# Engineering an antibody Fv against a KTSC domain-containing protein

The target was a KTSC domain-containing protein from Gammaproteobacteria.

Target sequence: MTSLISFNITKTFPMIVSGNSYTISFAENVDEFVIFVSNDSNGKQSKYHFDRDTASDFKHYHDEDLHNQVLEVIRSDIQNGIV

Starting Fv, numbered sequentially along each chain: VH: EVQLVESGGGLVQPGGSLRLSCAASGFIFRYFPMNWVRQAPGKGLEWVGEIKPNFLLSTTHYAESVKGRFTISRDDSKNSLYLQMNSLKTEDTAVYYCARGDAFLYISGEDDDRTNPWGQGTTVTVSS VL: DIVMTQTPLSLSVTPGQPASISCKSSQSLVTPTGKNRLNWVLQKPGQSPQRLIYEASNRDSGVPDRFSGSGSGTDFTLKISRVEAEDVGVYYCMQYYSLTTFGQGTKLEIK

Structure prediction before any mutation:
Amino acid sequence: MTSLISFNITKTFPMIVSGNSYTISFAENVDEFVIFVSNDSNGKQSKYHFDRDTASDFKHYHDEDLHNQVLEVIRSDIQNGIV
Amino acid sequence: EVQLVESGGGLVQPGGSLRLSCAASGFIFRYFPMNWVRQAPGKGLEWVGEIKPNFLLSTTHYAESVKGRFTISRDDSKNSLYLQMNSLKTEDTAVYYCARGDAFLYISGEDDDRTNPWGQGTTVTVSS
Amino acid sequence: DIVMTQTPLSLSVTPGQPASISCKSSQSLVTPTGKNRLNWVLQKPGQSPQRLIYEASNRDSGVPDRFSGSGSGTDFTLKISRVEAEDVGVYYCMQYYSLTTFGQGTKLEIK
């Protein structure tokens, strides 16, 4: 059976962390959200995954978009040399 | 390798207090919810409580049997989980396990660790 | 709280024979995206618990394919197609849909 699991990119924007440029892309499929993080200087890409149920519960409980929380995790990971 | 190591168990009198620790290694601790689960001698597993990651605002939940007496906390900078137990009762006597829940966030292309490891446990005995 | 009821509570099986354990929840465990928040956990004698099955039907890494999970909603089953000596222990179903609760456990012994 051919898998239909793919990600649809919904948003792309830049992010500057400690003077370094990154390209951020939001993507999703039926099961989860993904944030692509590309380092513009060396092309390294990281993919942060979180499921739709988690995002929906977070929005319902806290009235906040989980993407924003994950972006702060990404910023911190970059600052600490993890990403 | 992923490891969870509980410590701080011991003998304590009813009404006393005890603080358990769980040291985590081999994974990105801040991405994971953490749980305490206990097992009284000769009995089944009983969930004690959970704490969610900081990016999910570190929300805690407790079993009714411990609510108001036990407090779960975490220190992501030390990769550590804690259980503060106050007003201990004899029925709190058990082996206490820390257990990692499913990640709410992970990075693909890194180690895709979907396992649900448990520590080896630490024994708490509440006895006169 | 969601109550988890396991049957049987004890099971004695001849090596090589199948075993089946039922787990029923007092509420549906299905999320909006269709996932069942139900795990199966095994505690072997003298050992810490270990997860075998997550989301009702997915085997963890390293779990033999003789173990299979099935079911949805409120009714779940763990099957062992051919029981081996190493399978002895206590099997728990565990829901994590609302808080977390375990079933009473099913002790599996070799006859």

All structures and binding effects described here come from computation rather than experiment.

## CDR-H2 and CDR-H3

The first mutant combined heavy-chain F55→L with light-chain P32→I. F55 had rested against target L66 and V73, while P32 had only grazed target D53. The pair was predicted to bind worse, so the starting Fv remained the best design so far. L55 reached target L66, Q69, V70 and V73, and I32 met target S56 and made a backbone hydrogen bond to D53. However, heavy-chain L56 lost target T54 and L66, which may have outweighed those gains.

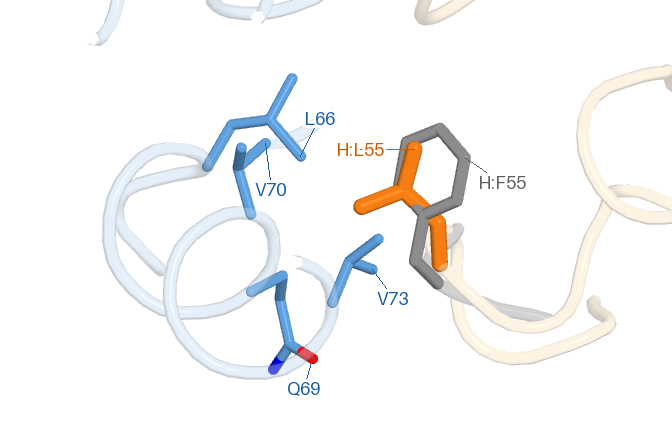
Heavy-chain F55→L beside target L66, Q69, V70 and V73, with the old side chain gray, the new one orange and target residues blue. The close-ups each come from a single predicted structure, whose polar contacts are dashed; the description keeps to bonds found in a majority of the models.

Heavy-chain Y106→T/I107→D altered the stretch of CDR-H3 running along a target strand. Y106 had lain against target H49, their backbones hydrogen-bonded, and I107 had touched target Y48. The modelled interaction became far weaker. T106 kept the backbone bond, but both side-chain contacts disappeared, as did the hydrogen bond from heavy-chain S108 to H49. Backbone pairing apparently needed the support of larger, less polar side chains.

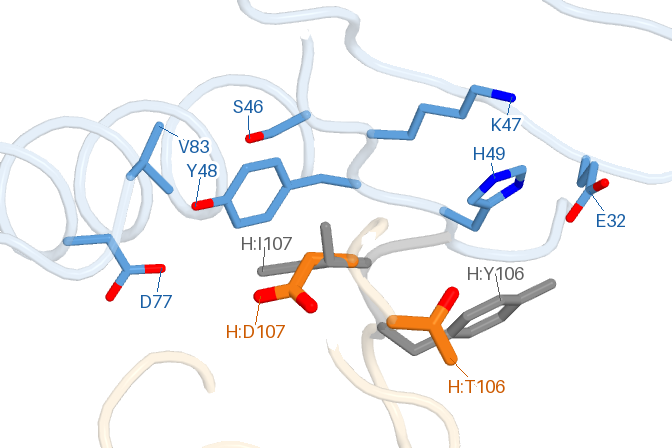
Heavy-chain Y106→T/I107→D with target K47, Y48 and H49.

The single replacement heavy-chain L105→N changed a leucine nestled among target Y48, F50, V70 and V73. Predicted binding was greatly reduced, and the mutant could not be placed reliably on the target. Asparagine is close to leucine in size, so the likely cause was the cost of burying a polar amide in a hydrophobic pocket.

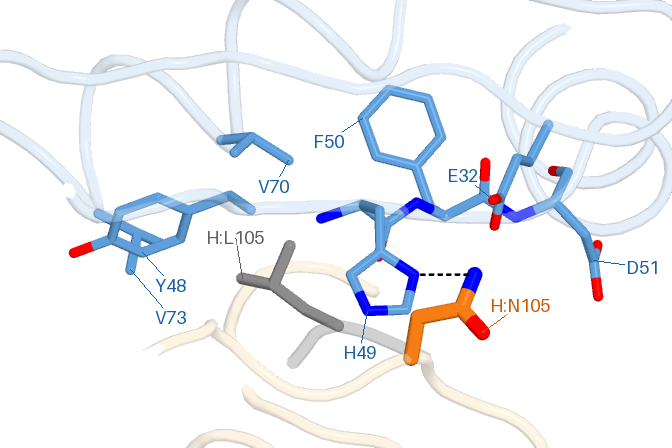
Heavy-chain L105→N with target Y48, F50, V70 and V73.

Heavy-chain L105→R/Y106→E put charges in place of the same leucine and the tyrosine on target H49. This mutant came out far behind in the prediction. No dependable bound arrangement emerged, so its contacts could not be read. Arginine would probably suit the nonpolar pocket poorly, although the glutamate may have contributed.

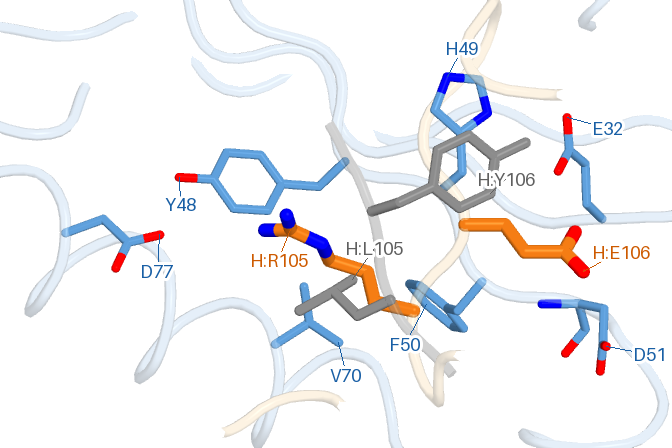
Heavy-chain L105→R/Y106→E laid onto the earlier design's pose, near target Y48, H49, F50 and V70.

In heavy-chain K52→S/I107→L, the lysine had made no lasting target contact and the isoleucine had leaned on target Y48. Predicted binding was essentially unchanged, and the pair was not kept. S52 also made no lasting contact, while L107 held Y48 and added target V83. Either aliphatic side chain seemed able to cover the tyrosine ring.

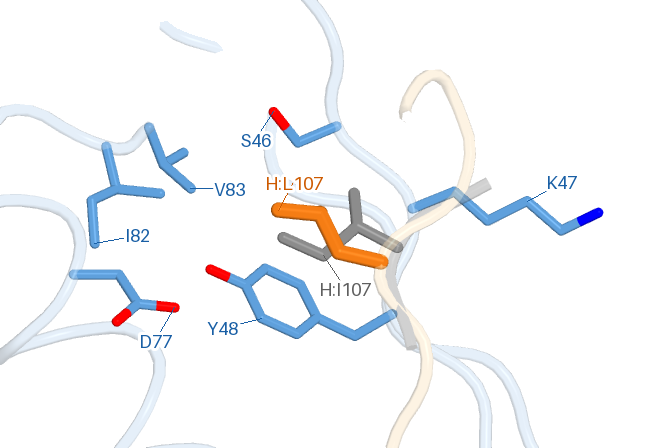
Heavy-chain I107→L with target Y48, I82 and V83.

Heavy-chain F55→T removed the aromatic ring from target L66 and V73. The result was inferior by the score. T55 touched target Q69 and V73, leaving L66 to heavy-chain F104, and heavy-chain S108 lost its hydrogen bond to target H49. A small, partly polar side chain probably covered this hydrophobic helix face less well.

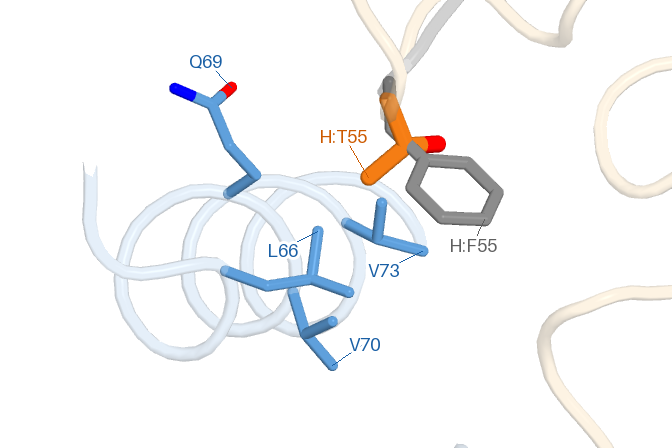
Heavy-chain F55→T with target L66, Q69, V70 and V73.

Heavy-chain A103→G/I107→L changed an alanine with no persistent target contact, together with the isoleucine on target Y48. This mutant was predicted to bind better and became the best design so far. L107 still lay on Y48 and G103 found no partner, so the contacts did not explain the gain. Since I107→L had appeared in a neutral pair, glycine may have helped by relaxing the loop, but it was not tested alone.

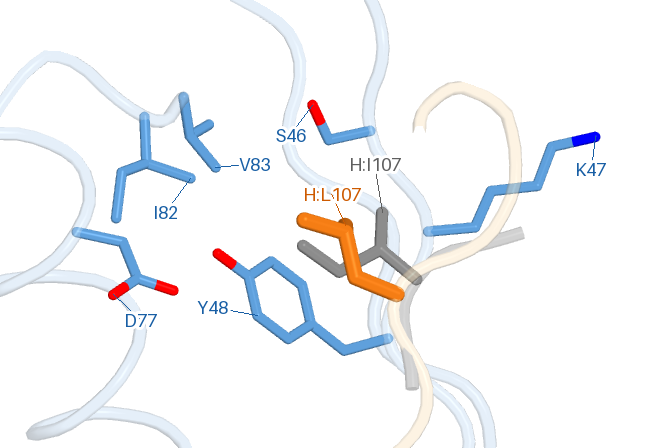
Heavy-chain I107→L with target K47, Y48 and V83.

## CDR-L1 and the edges of the heavy-chain site

Light-chain T31→H replaced a threonine that had sat against target D53 and hydrogen-bonded to it. The modelled interaction weakened sharply. H31 still touched D53, but its hydrogen bond went to target D57. Light-chain T33 also lost its backbone hydrogen bond to D53, and light-chain R37 its salt bridge to target D51. The bulkier ring seems to have disturbed a polar network around these aspartates.

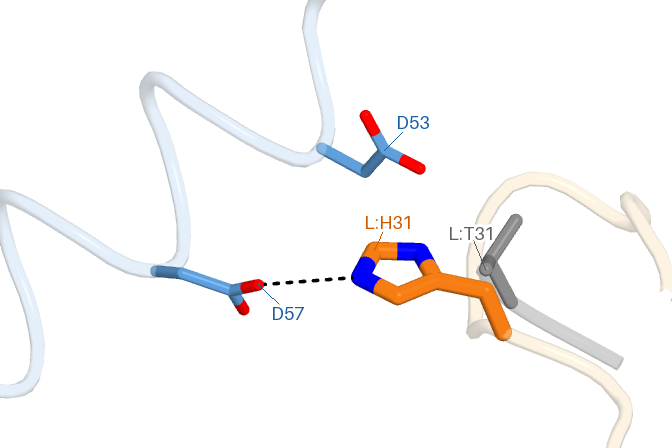
Light-chain T31→H with target D53 and D57.

Next came heavy-chain N54→L/S108→E. N54 had lacked a stable target contact, whereas S108 had paired with the backbone of target K47 and hydrogen-bonded to target H49. Predicted binding improved, and both replacements were carried forward. E108 preserved both bonds and also lay against K47, where its length and negative charge may have suited the lysine. L54 did not engage the target, but its neighbour F55 gained target Q69, so either replacement could have been responsible.

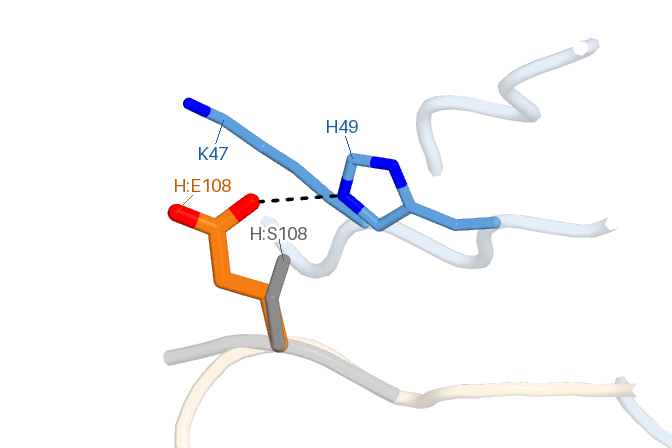
Heavy-chain S108→E with target K47 and H49.

Heavy-chain Y31→V was paired with light-chain K35→Y. Y31 had touched target V73 and hydrogen-bonded to D77, while K35 had skimmed target D31, D51 and D53. The mutant was predicted to bind much worse than the best design so far. V31 no longer held the target, and Y35 only brushed D31. Valine lacks tyrosine's reach and hydroxyl, and removing a positive charge near the aspartates may have added to the loss.

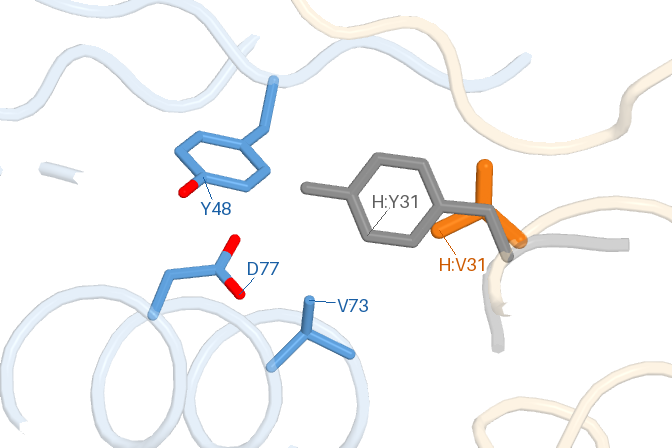
Heavy-chain Y31→V with target Y48, V73 and D77.

Heavy-chain L57→H/E108→R changed the leucine against target F58 and H62 and the glutamate against target K47 and H49. It came out behind in the prediction. Both new residues kept those partners, and H57 even added a hydrogen bond to target E64, although heavy-chain Y31 slipped off target V73. Repulsion between R108 and K47, or a more polar group beside F58, could have cost more than the new bond supplied.

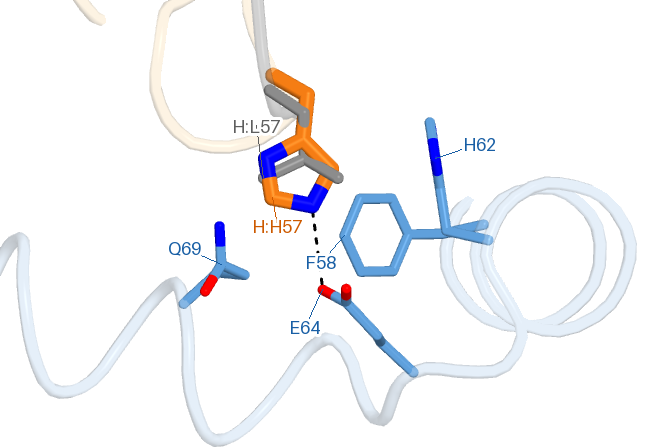
Heavy-chain L57→H with target F58, H62 and E64.

## The hydrophobic pocket and its neighbours

In heavy-chain L105→I/Y106→F, conservative replacements were made at the pocket leucine and the tyrosine on target H49. Predicted binding was reduced. I105 retained target Y48, V70 and V73 but not F50, while F106 kept the tyrosine's contacts. Elsewhere, heavy-chain L56 lost target L66, and heavy-chain E108 its hydrogen bond to H49. The altered branching, the missing hydroxyl or their combination may have loosened the fit.

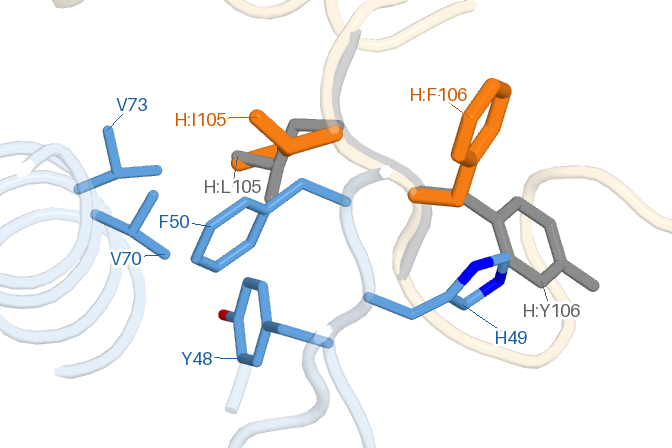
Heavy-chain L105→I/Y106→F with target Y48, H49, F50, V70 and V73.

Heavy-chain F104→G removed a ring that had rested on target T54. The modelled interaction grew stronger, making this the best design so far. G104 itself only grazed target H49 and F50, and heavy-chain E108 lost its hydrogen bond to H49. However, heavy-chain F55 gained target V70, while light-chain T33 and K35 settled against target R52 and D31, respectively. Less bulk or a more flexible loop probably let both chains seat more closely.

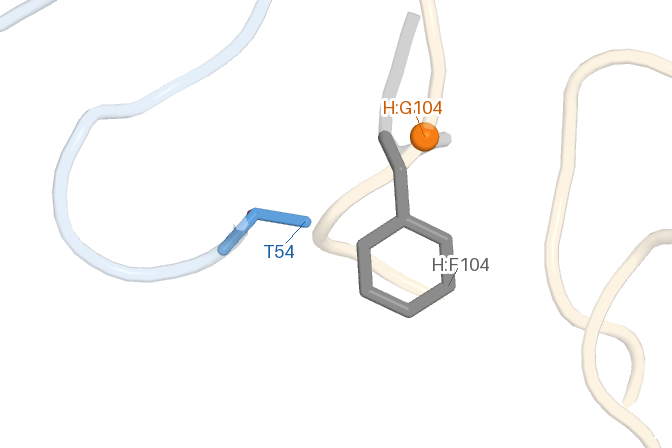
Heavy-chain F104→G with target T54.

Heavy-chain F55→L was then tested alone, with the ring now spanning target L66, Q69, V70 and V73. The mutant was about level by the score, and phenylalanine stayed. L55 kept only V73, so the shrunken contact was a poor guide to the outcome. Leucine's hydrophobic character may have sufficed. This cast suspicion on light-chain P32→I in the first mutant, though the surrounding design had since changed.

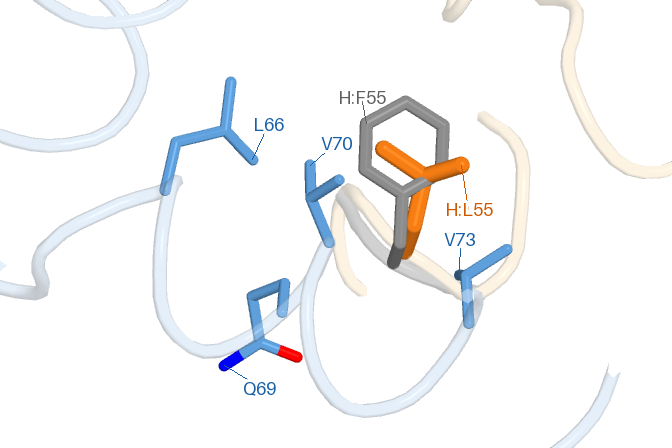
Heavy-chain F55→L with target L66, Q69, V70 and V73.

Heavy-chain R30→Y/L105→I replaced an arginine salt-bridged to target D77, along with the leucine among target Y48, F50, V70 and V73. Predicted binding stayed about the same, and neither replacement was adopted. Y30 hydrogen-bonded to D77, and I105 again missed F50. Unless the two effects cancelled, neither the salt bridge nor the F50 contact was essential here.

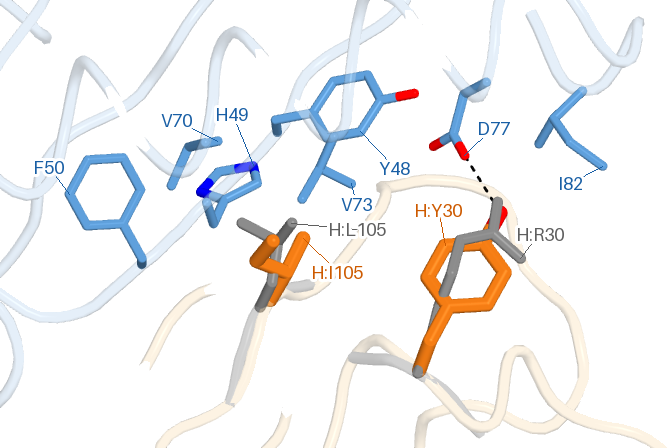
Heavy-chain R30→Y/L105→I with target Y48, F50, V70, V73 and D77.

Heavy-chain Y31→V/Y106→E removed two tyrosines, one lying on target V73 and D77 with a hydrogen bond to the latter, the other on target H49. The mutant was predicted to bind worse. V31 scarcely reached V73, and E106 retained only the backbone bond to H49. Lost side-chain contact was the likely cause, though it could not be assigned to one position.

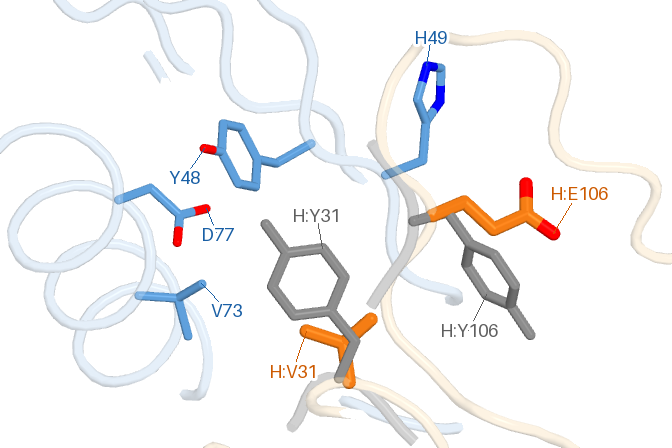
Heavy-chain Y31→V/Y106→E with target Y48, H49, V73 and D77.

## The whole interface

The best design overall carried heavy-chain N54→L/A103→G/F104→G/I107→L/S108→E with the original light chain. It was predicted to bind far better than the starting Fv, and its interface was modelled with confidence.

Final sequence: VH: EVQLVESGGGLVQPGGSLRLSCAASGFIFRYFPMNWVRQAPGKGLEWVGEIKPLFLLSTTHYAESVKGRFTISRDDSKNSLYLQMNSLKTEDTAVYYCARGDGGLYLEGEDDDRTNPWGQGTTVTVSS VL: DIVMTQTPLSLSVTPGQPASISCKSSQSLVTPTGKNRLNWVLQKPGQSPQRLIYEASNRDSGVPDRFSGSGSGTDFTLKISRVEAEDVGVYYCMQYYSLTTFGQGTKLEIK

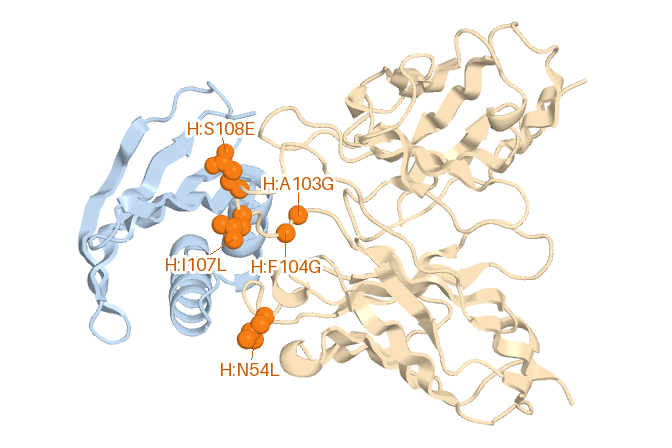
The final complex, with the target pale blue, the Fv pale orange and side chains that differ from the start as orange spheres.

The predictions favored an aliphatic residue at heavy-chain 105, in the pocket formed by target Y48, F50, V70 and V73. Leucine was the safest choice, with isoleucine tolerated in one of two pairings. Just before it, they favored glycines at heavy-chain 103 and 104, although only the benefit at 104 was isolated. Along the target strand, the preferred heavy-chain arrangement was Y106 on H49, leucine or isoleucine at 107 on Y48, and E108 beside K47, all supported by backbone pairing.

On the target helices, the predictions favored phenylalanine or leucine at heavy-chain 55, with heavy-chain L56 and L57 retained against target F58. Target D77 was served by heavy-chain Y31 and a hydrogen-bond donor at heavy-chain 30. The acidic patch around target D53 suited the small hydroxyl side chains of light-chain T31 and T33, with basic light-chain K35 and R37 nearby.

The clearest things to avoid were a polar residue at heavy-chain 105, a small polar one at heavy-chain 55, and a bulky ring at heavy-chain 104 or light-chain 31. On the less direct evidence of paired replacements, the predictions also disfavored giving up heavy-chain Y31 or Y106, or placing an acidic residue at heavy-chain 107.